User: The target is an acyl-homoserine-lactone synthase from Alphaproteobacteria, possibly just one domain, and the binder is a nanobody. How does the starting design sit on it?

Target sequence: MISKENAHLHWDALASMHQLRRKVFRERLGWDVSVVNGLELDQFDLPDAHYLVHYAPDGKVNACTRLLPTTGPYLLADVFSGLVEGTPPRAPDVWESTRFCADQESAPANIAAVLMAGMLEFGLFSGFRAYVSVSDIRMEPIMRRAGWNPKRLGGTIETGTDTAAAEWLEVSLAFLARVRDRAGVPGPVIANLDELPSERVAA

Starting nanobody: QVQLVESGGGLVQAGGSLRLSCAASGFTARFNSMAWYRQAPGKEREWVAAIALRDGETKYADSVKGRFTISRDNAKNTVYLQMNSLKPEDTAVYYCYVFRRSDYWGQGTQVTVSA

The predicted pose of the binder on its target:
Amino acid sequence: MISKENAHLHWDALASMHQLRRKVFRERLGWDVSVVNGLELDQFDLPDAHYLVHYAPDGKVNACTRLLPTTGPYLLADVFSGLVEGTPPRAPDVWESTRFCADQESAPANIAAVLMAGMLEFGLFSGFRAYVSVSDIRMEPIMRRAGWNPKRLGGTIETGTDTAAAEWLEVSLAFLARVRDRAGVPGPVIANLDELPSERVAA
Amino acid sequence: QVQLVESGGGLVQAGGSLRLSCAASGFTARFNSMAWYRQAPGKEREWVAAIALRDGETKYADSVKGRFTISRDNAKNTVYLQMNSLKPEDTAVYYCYVFRRSDYWGQGTQVTVSA
């Protein structure tokens, strides 16, 4: 996990992650995204953003997701609010996952489940009840096979060749247990939670 | 230091009941979830039940649904597992579990169900 509190320890990993995001979203998927000096960044790479990253054996980042508080600007509310029946969530215990991606050539076969286990670990550590995500609907069976249980927050929208929906992803020990079992990971996947503040959410 | 202490295990006849307790210290239970796992001889440790300590939401493994009930007492930082209609297949060491910065396990309590 990388945040503003520990970014000074992980500059190379952050740069590698932004290069991975360019490779996946601009080059492979053809998304209309901004690239500056070989790095993919957008308006949601804000100071409070958190980055879950996975390392290849060579030390480069080969998978990631960005985690945003819903108490500030975030993608679902600011760009895709039409995907929610009612009002998009804004709560200290609900965060957004965006830029969920992996390098198809170097990432292990279970990487999606490993990232989801990491999201669940961070959510339990931080006291979150859920994540929200704007995802292609093809991600729904992938998440279910990994042991998570996405619930749509509303309808869908066509975005070029993709169909997007807003997903609710409950954080629980039950889901962590299922995701770890299906990923074949017996223990923690986040190595550095000690670099972060103890609690982010009070009851 | 996160500490978890299980109690309430023992020997019981099939169809009987036991109540396990897990006393927790070193964290605020109101912001966490706690779970029970079990490990039978020669088998891998398996998840049994979980409770979200914030709102009391419970989840169960299919093998124990309708027979086991997880509950909490936040004032005592204690989680309970009420085990009813016990079967010989429920024989295992039962472990209390929490995730904070890492995995934390209790020492376990033996449950033995005789035919």
């Amino acid at each position: 996990m990388i945040s503003k509190e520990n970014a000074h320890l992980h500059w190379d990993a952050l740069a590698s992650m932004h290069q991975l995001r360019r490779k996946v979203f601009r080059e492979r998927l053809g998304w209309d995204v901004s690239v500056v000096n070989g790095l993919e960044l957008d308006q949601f790479d804000l100071p409070d953003a958190h980055y879950l990253v996975h390392y290849a054996p060579d030390g480069k980042v080969n998978a990631c997701t960005r985690l945003l508080p819903t108490t500030g600007p975030y993608l679902l509310a600011d760009v895709f609010s039409g995907l929610v029946e009612g009002t998009p969530p804004r709560a200290p215990d609900v965060w957004e996952s965006t830029r969920f991606c992996a390098d198809q050539e170097s990432a292990p076969a279970n990487i999606a489940a490993v990232l989801m286990a990491g999201m669940l670990e961070f959510g339990l550590f931080s006291g979150f009840r859920a994540y929200v995500s704007v995802s292609d609907i093809r991600m729904e069976p992938i998440m279910r096979r990994a042991g998570w249980n996405p619930k749509r927050l509303g309808g869908t929208i066509e975005t070029g060749t993709d169909t997007a929906a807003a997903e609710w992803l409950e954080v629980s020990l039950a889901f962590l247990a299922r995701v770890r079992d299906r990923a074949g990971v017996p223990g923690p996947v986040i190595a550095n939670l000690d670099e972060l503040p103890s609690e982010r959410v009070a009851a | 230091q996160v500490q978890l202490v299980e109690s309430g295990g023992g020997l019981v006849q099939a169809g009987g009941s036991l109540r396990l307790s897990c006393a927790a210290s070193g964290f605020t239970a109101r912001f966490n979830s706690m779970a029970w796992y079990r490990q039978a001889p020669g088998k891998e440790r398996e998840w049994v039940a979980a409770i979200a300590l914030r709102d009391g939401e419970t989840k169960y493994a299919d093998s124990v649904k309708g027979r086991f009930t997880i509950s909490r007492d936040n004032a005592k930082n204690t989680v309970y597992l009420q085990m009813n209609s016990l079967k010989p297949e429920d024989t295992a060491v039962y472990y209390c579990y929490v995730f904070r910065r890492s995995d934390y396990w209790g020492q376990g309590t033996q449950v033995t169900v005789s035919a």

Advisor: All structures and outcomes here are computational predictions, with no experimental measurements behind them. Numbering is sequential along each chain and follows no antibody scheme.

The nanobody covers a largely helical surface. Its S33 and A35 in CDR1 and Y97 in CDR3 surround target L173, while framework W47 lies against target A174 and A177. In CDR3, F99 rests on target E121, L124, P188 and L193, and R101 packs against target F125 and L193 and hydrogen-bonds to the backbone of L193 and L196. Binder K59, R100 and D103 form salt bridges with target E170, E199 and R180, respectively.

User: What does the replacement N32R in the binder's CDR1 do?

Advisor: It is predicted to be beneficial and becomes the best design so far. N32 only grazes target L124, whereas R32 hydrogen-bonds to the backbone of target F125. The longer side chain's reach probably helps, even though binder R100 loses its salt bridge with target E199.

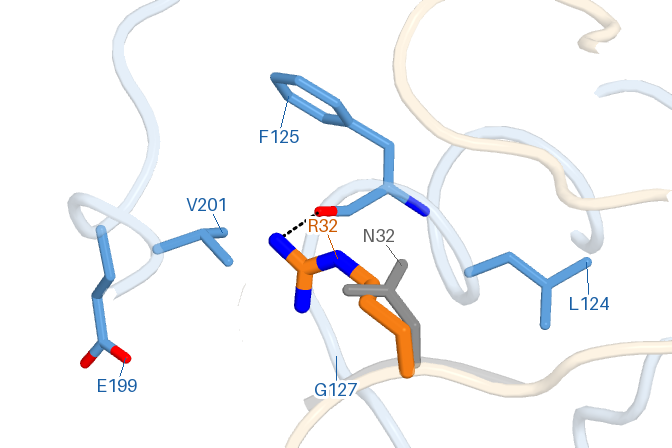
N32R near target L124, F125, G127, E199 and V201, with the old side chain gray, the new one orange and target residues blue. Each close-up shows one of several predicted models, with close polar atoms joined by dashes; the discussion ignores those that don't recur across predictions.

User: How about A50W in CDR2 with D103E in CDR3?

Advisor: That pair ranks far worse. Before the change, A50 lightly touches target L173 and A174, and D103 pairs with target R180 and packs on P188. The variant has no reliable pose. Tryptophan may be too bulky, or glutamate too long, but the trial cannot separate them.

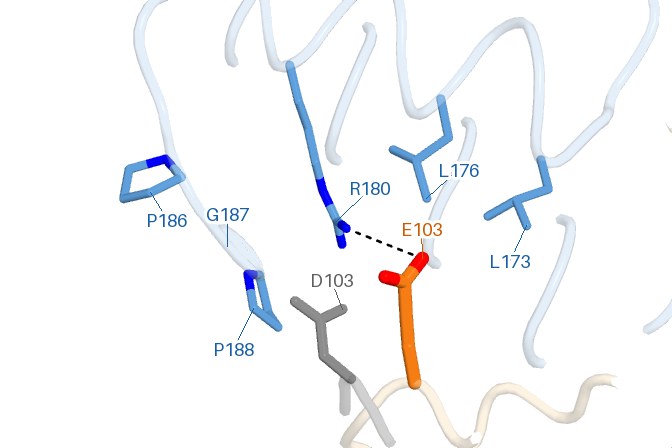
D103E with target L173, L176, R180, P186, G187 and P188.

User: And K59Y in CDR2 together with D103V?

Advisor: The prediction is strongly deleterious. K59 normally pairs with target E170 and packs on A174, so these replacements remove the binder's charge from two salt bridges at once. That is a plausible cause, though the variant's placement is too uncertain to show new contacts.

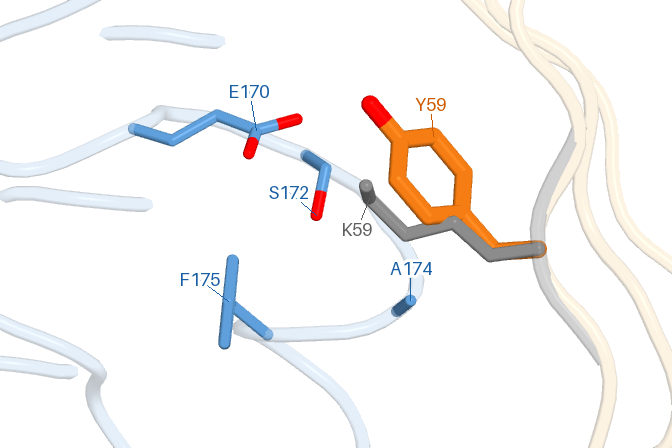
K59Y overlaid on the earlier design's pose, with target E170, S172, A174 and F175.

User: What comes of F31L in CDR1 plus R100W in CDR3?

Advisor: They are predicted to be neutral together, so neither is kept. Position 31 has no steady contact before or after. R100 brushes target F125 and L193, while W100 packs on S198. Binder F99 gains packing on target L124 and L176, and R32 trades its F125 hydrogen bond for contact with target G127. Gains and losses may cancel.

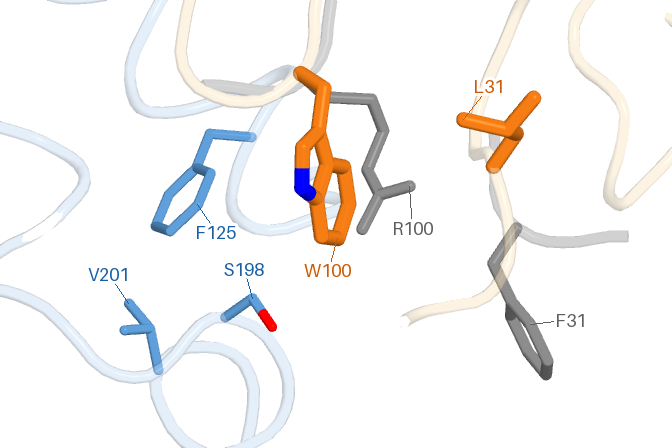
R100W and F31L, with target F125, S198 and V201.

User: Suppose the binder gets R54N in CDR2 and D103M.

Advisor: These are predicted to destabilize the complex greatly. In the best design so far, R54 forms a salt bridge with target D93, and D103 with target R180. Neither neutral replacement can supply that charge pairing. No dependable pose emerges, and their separate effects are unknown.

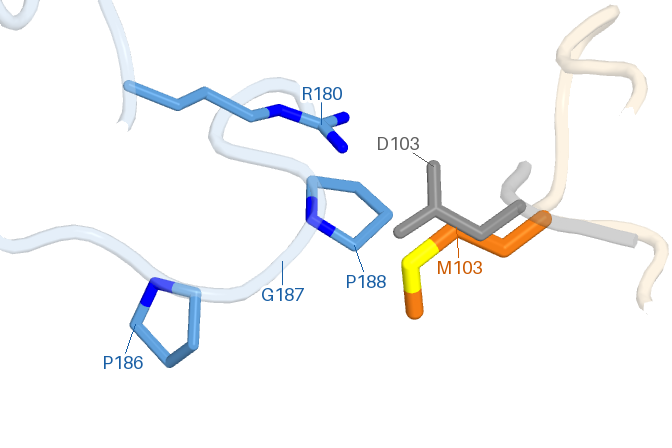
D103M overlaid on the earlier design's pose, with target R180, P186, G187 and P188.

User: What about T28I alone, in CDR1?

Advisor: It ranks far worse. Neither threonine nor isoleucine holds a contact with the target. Binder R32 swaps its hydrogen bond to target F125 for packing on G127, and F99 gains target L124, but those shifts also occur in the neutral F31L and R100W trial. The contacts don't explain this drop.

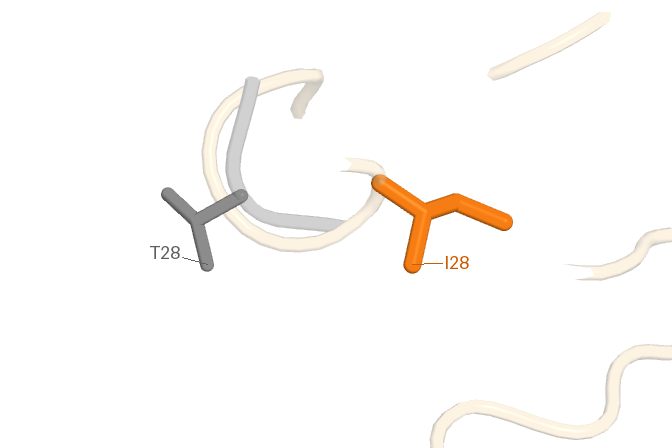
T28I, with the old binder overlaid on the new pose and no target residue near enough to draw.

User: How do F27D and A35L, both in CDR1, fare?

Advisor: Very poorly: the pair is predicted to be highly deleterious. F27 has no steady target contact, A35 packs on target L173, and the variant cannot be placed with confidence. Leucine might crowd L173, or aspartate might unsettle a loop that the phenylalanine supports from within.

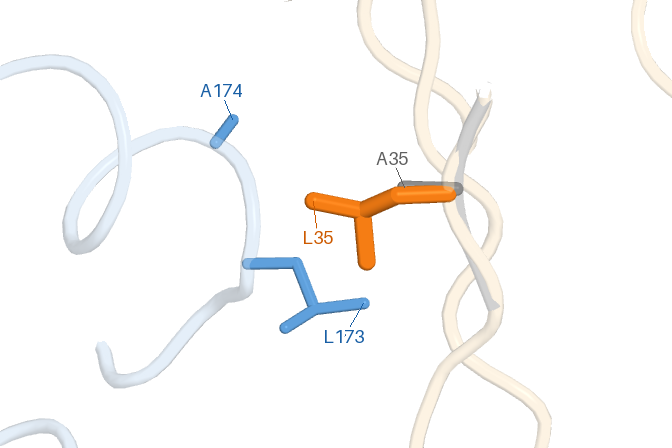
A35L overlaid on the earlier design's pose, with target L173 and A174.

User: What does R100Y do?

Advisor: This replacement ranks worse. Y100 packs on target F125, which R100 only skims, so an added aromatic contact is not necessarily an improvement. Losing the positive charge near target E199 could matter, but the tryptophan variant loses it too without an overall penalty, leaving the cause unclear.

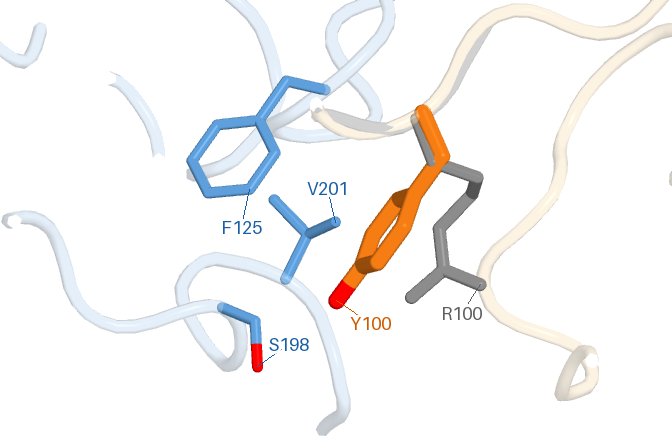
R100Y with target F125, S198 and V201.

User: And F99L with D103S, both in CDR3?

Advisor: A large destabilization of the complex is predicted. F99 packs on target E121 and L193, and D103 engages target R180 and P188. With both shortened and the charge gone, no trustworthy pose remains. Weakening two nearby anchors may be responsible, in unknown proportions.

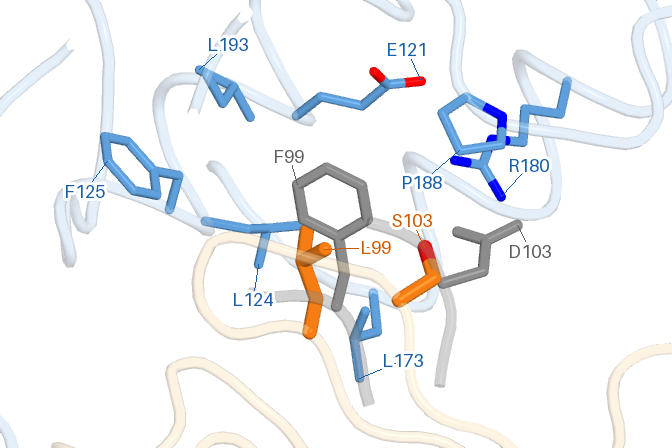
F99L and D103S overlaid on the earlier design's pose, with target E121, L124, F125, L173, R180, P188 and L193.

User: What happens with S33Q in CDR1 and T58A in CDR2?

Advisor: The pair ranks better, and both join N32R in the best design so far. S33 packs only on target L173. Q33 also reaches L124 and S172, and hydrogen-bonds to the backbone of V171 and L173. Position 58 has no steady contact either way, and binder R32 exchanges its F125 hydrogen bond for packing on target G127. Glutamine's length and amide suit this site, but its contribution is not isolated.

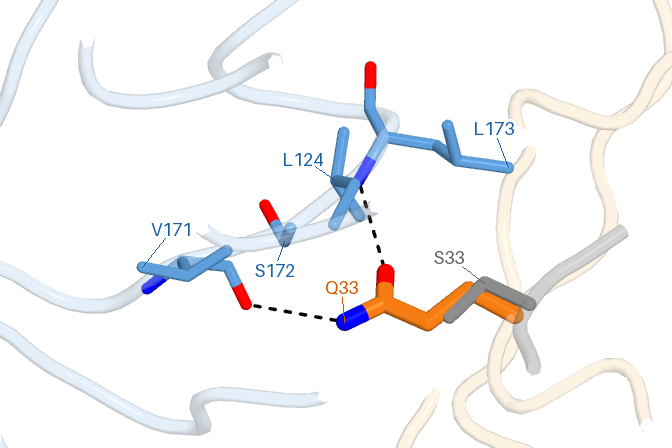
S33Q with target L124, V171, S172 and L173.

User: What does D103N do by itself?

Advisor: It is predicted to be deleterious. N103 still packs on target P188 and adds a hydrogen bond to the backbone of P186, but the salt bridge with R180 becomes an ordinary hydrogen bond. Since asparagine is nearly the same shape as aspartate, the negative charge seems to be what matters.

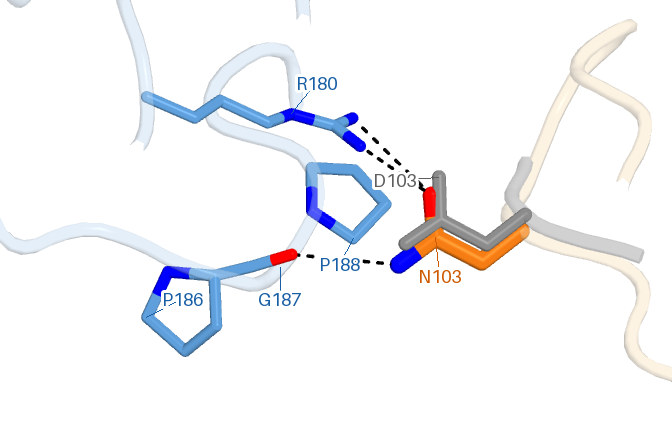
D103N with target R180, P186, G187 and P188.

User: How does A50P do alongside S102K in CDR3?

Advisor: Together they rank worse. A50 now packs on target L173 and A174, while P50 keeps only A174. Serine and lysine at 102 both just graze target P188. Binder R32 gains backbone hydrogen bonds to target L124 and F125, and R54 picks up its salt bridge to D93 again. However, R32 loses target G127, K59 loses A174, and Y97 loses a hydrogen bond to R180. A looser fit around L173 and A174 may outweigh the gains.

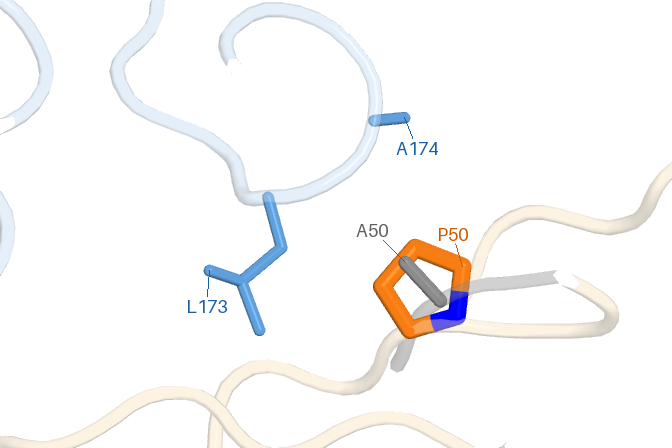
A50P with target L173 and A174.

User: What about F31I with A52N in CDR2?

Advisor: They are predicted to stabilize the complex, and both are carried into the best design so far. Neither position makes steady target contact before or after, but binder R54 regains its salt bridge with target D93. An indirect effect on loop shape is possible, and neither replacement can take sole credit.

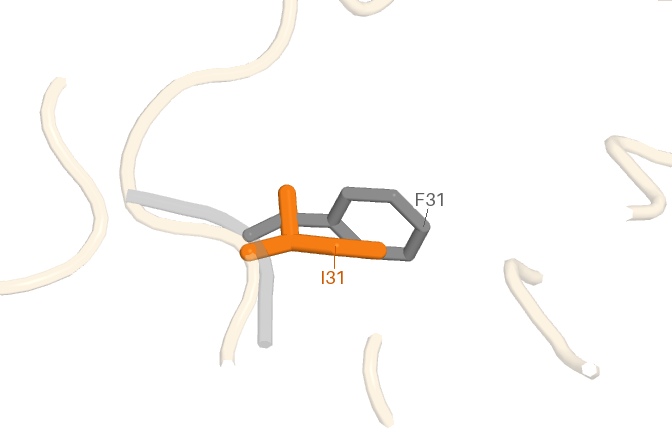
F31I, with no target residue near enough to draw.

User: And F99L on its own?

Advisor: The design ranks worse. F99 packs on target E121, L124 and L193, whereas L99 keeps the first two and loses L193. Leucine is still hydrophobic, but apparently too small to span this patch as the ring does.

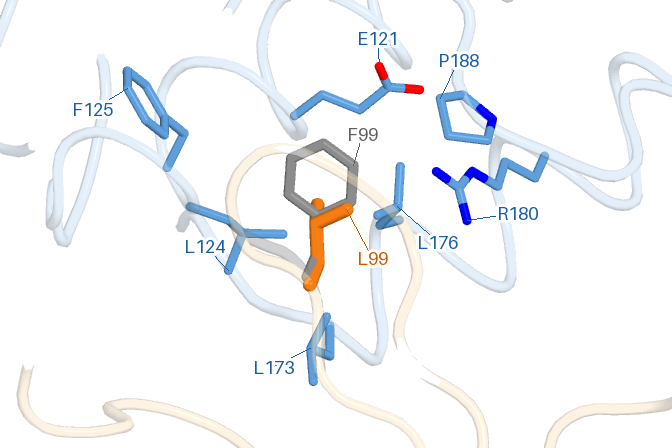
F99L with target E121, L124, F125, L173, L176, R180 and P188.

User: What is the effect of M34V in CDR1 with R100K?

Advisor: The pair is predicted to be neutral and is not adopted. Both M34 and V34 scarcely touch target L173. K100 keeps arginine's light contact with target F125 and L193, dropping only a marginal one with S198. Little changes at the interface, which fits the outcome.

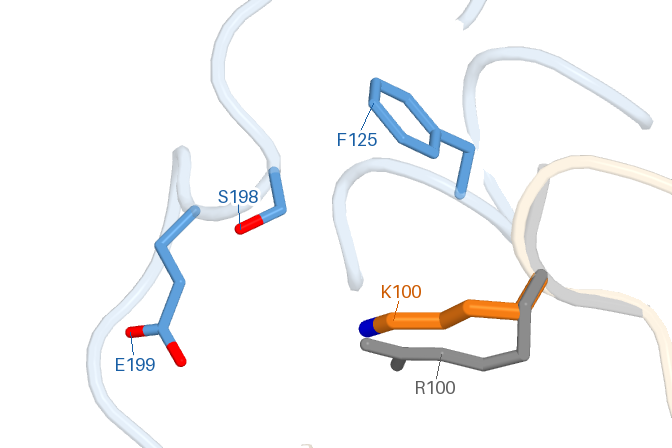
R100K with target F125, S198 and E199.

User: How does K59N combine with D103N?

Advisor: The combination is predicted to be deleterious. N59 keeps target A174 but loses lysine's salt bridge with E170 and its packing on F175. N103 retains target P188, with only a hydrogen bond to R180. D103N already ranks worse alone, so the added cost of K59N is uncertain.

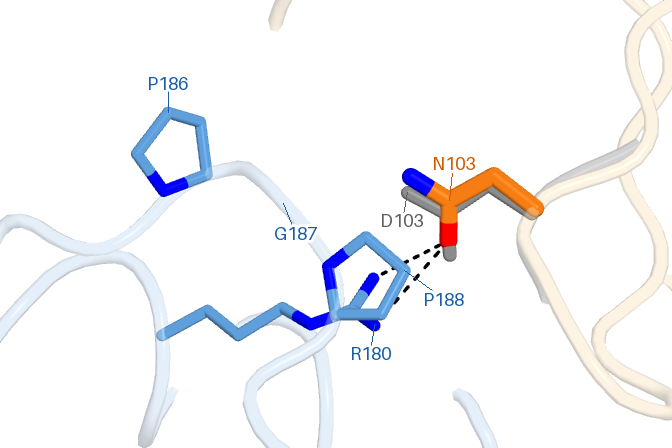
D103N with target R180, P186, G187 and P188.

User: Which design is best overall?

Advisor: The one carrying F31I, N32R, S33Q, A52N and T58A. It ranks far better than the start, and its interface is predicted with confidence.

Final nanobody: QVQLVESGGGLVQAGGSLRLSCAASGFTARIRQMAWYRQAPGKEREWVAAINLRDGEAKYADSVKGRFTISRDNAKNTVYLQMNSLKPEDTAVYYCYVFRRSDYWGQGTQVTVSA

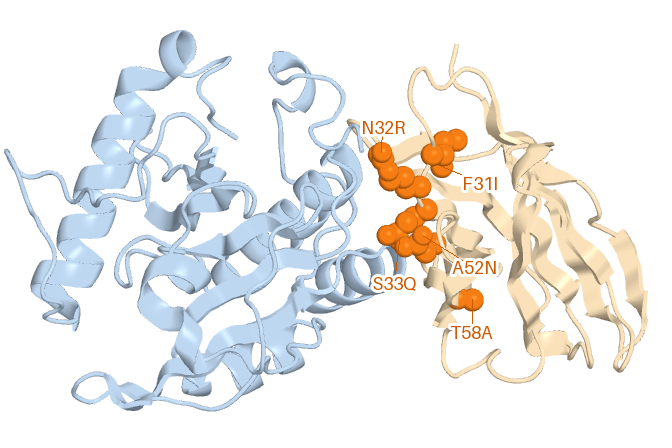
The whole final complex, with the target pale blue, the binder pale orange and side chains that differ from the start as orange spheres.

User: So what does this target want from a binder?

Advisor: The predictions favor close packing around target L173 and A174, supplied by small alanines at binder positions 35 and 50 and aromatic W47 and Y97. They also favor long polar side chains that reach the target's backbone. Q33 hydrogen-bonds to V171 and L173, and R101 to L193 and L196. In the final model, R32 hydrogen-bonds to V201 and pairs with E199.

The clearest preferences come from single replacements: arginine over asparagine at binder position 32, phenylalanine over leucine at 99 to reach target L193, and aspartate over asparagine at 103, facing target R180. Positive charges at binder 54 and 59 complement target D93 and E170, though they are only replaced in pairs.

The predictions argue against changing D103, since every variant that does so ranks worse, and against shrinking F99. Larger residues at 35 or 50 look risky, on paired evidence only. Extra aromatic packing at 100 brings no predicted gain, and T28I shows that even a position without target contact can be costly to change.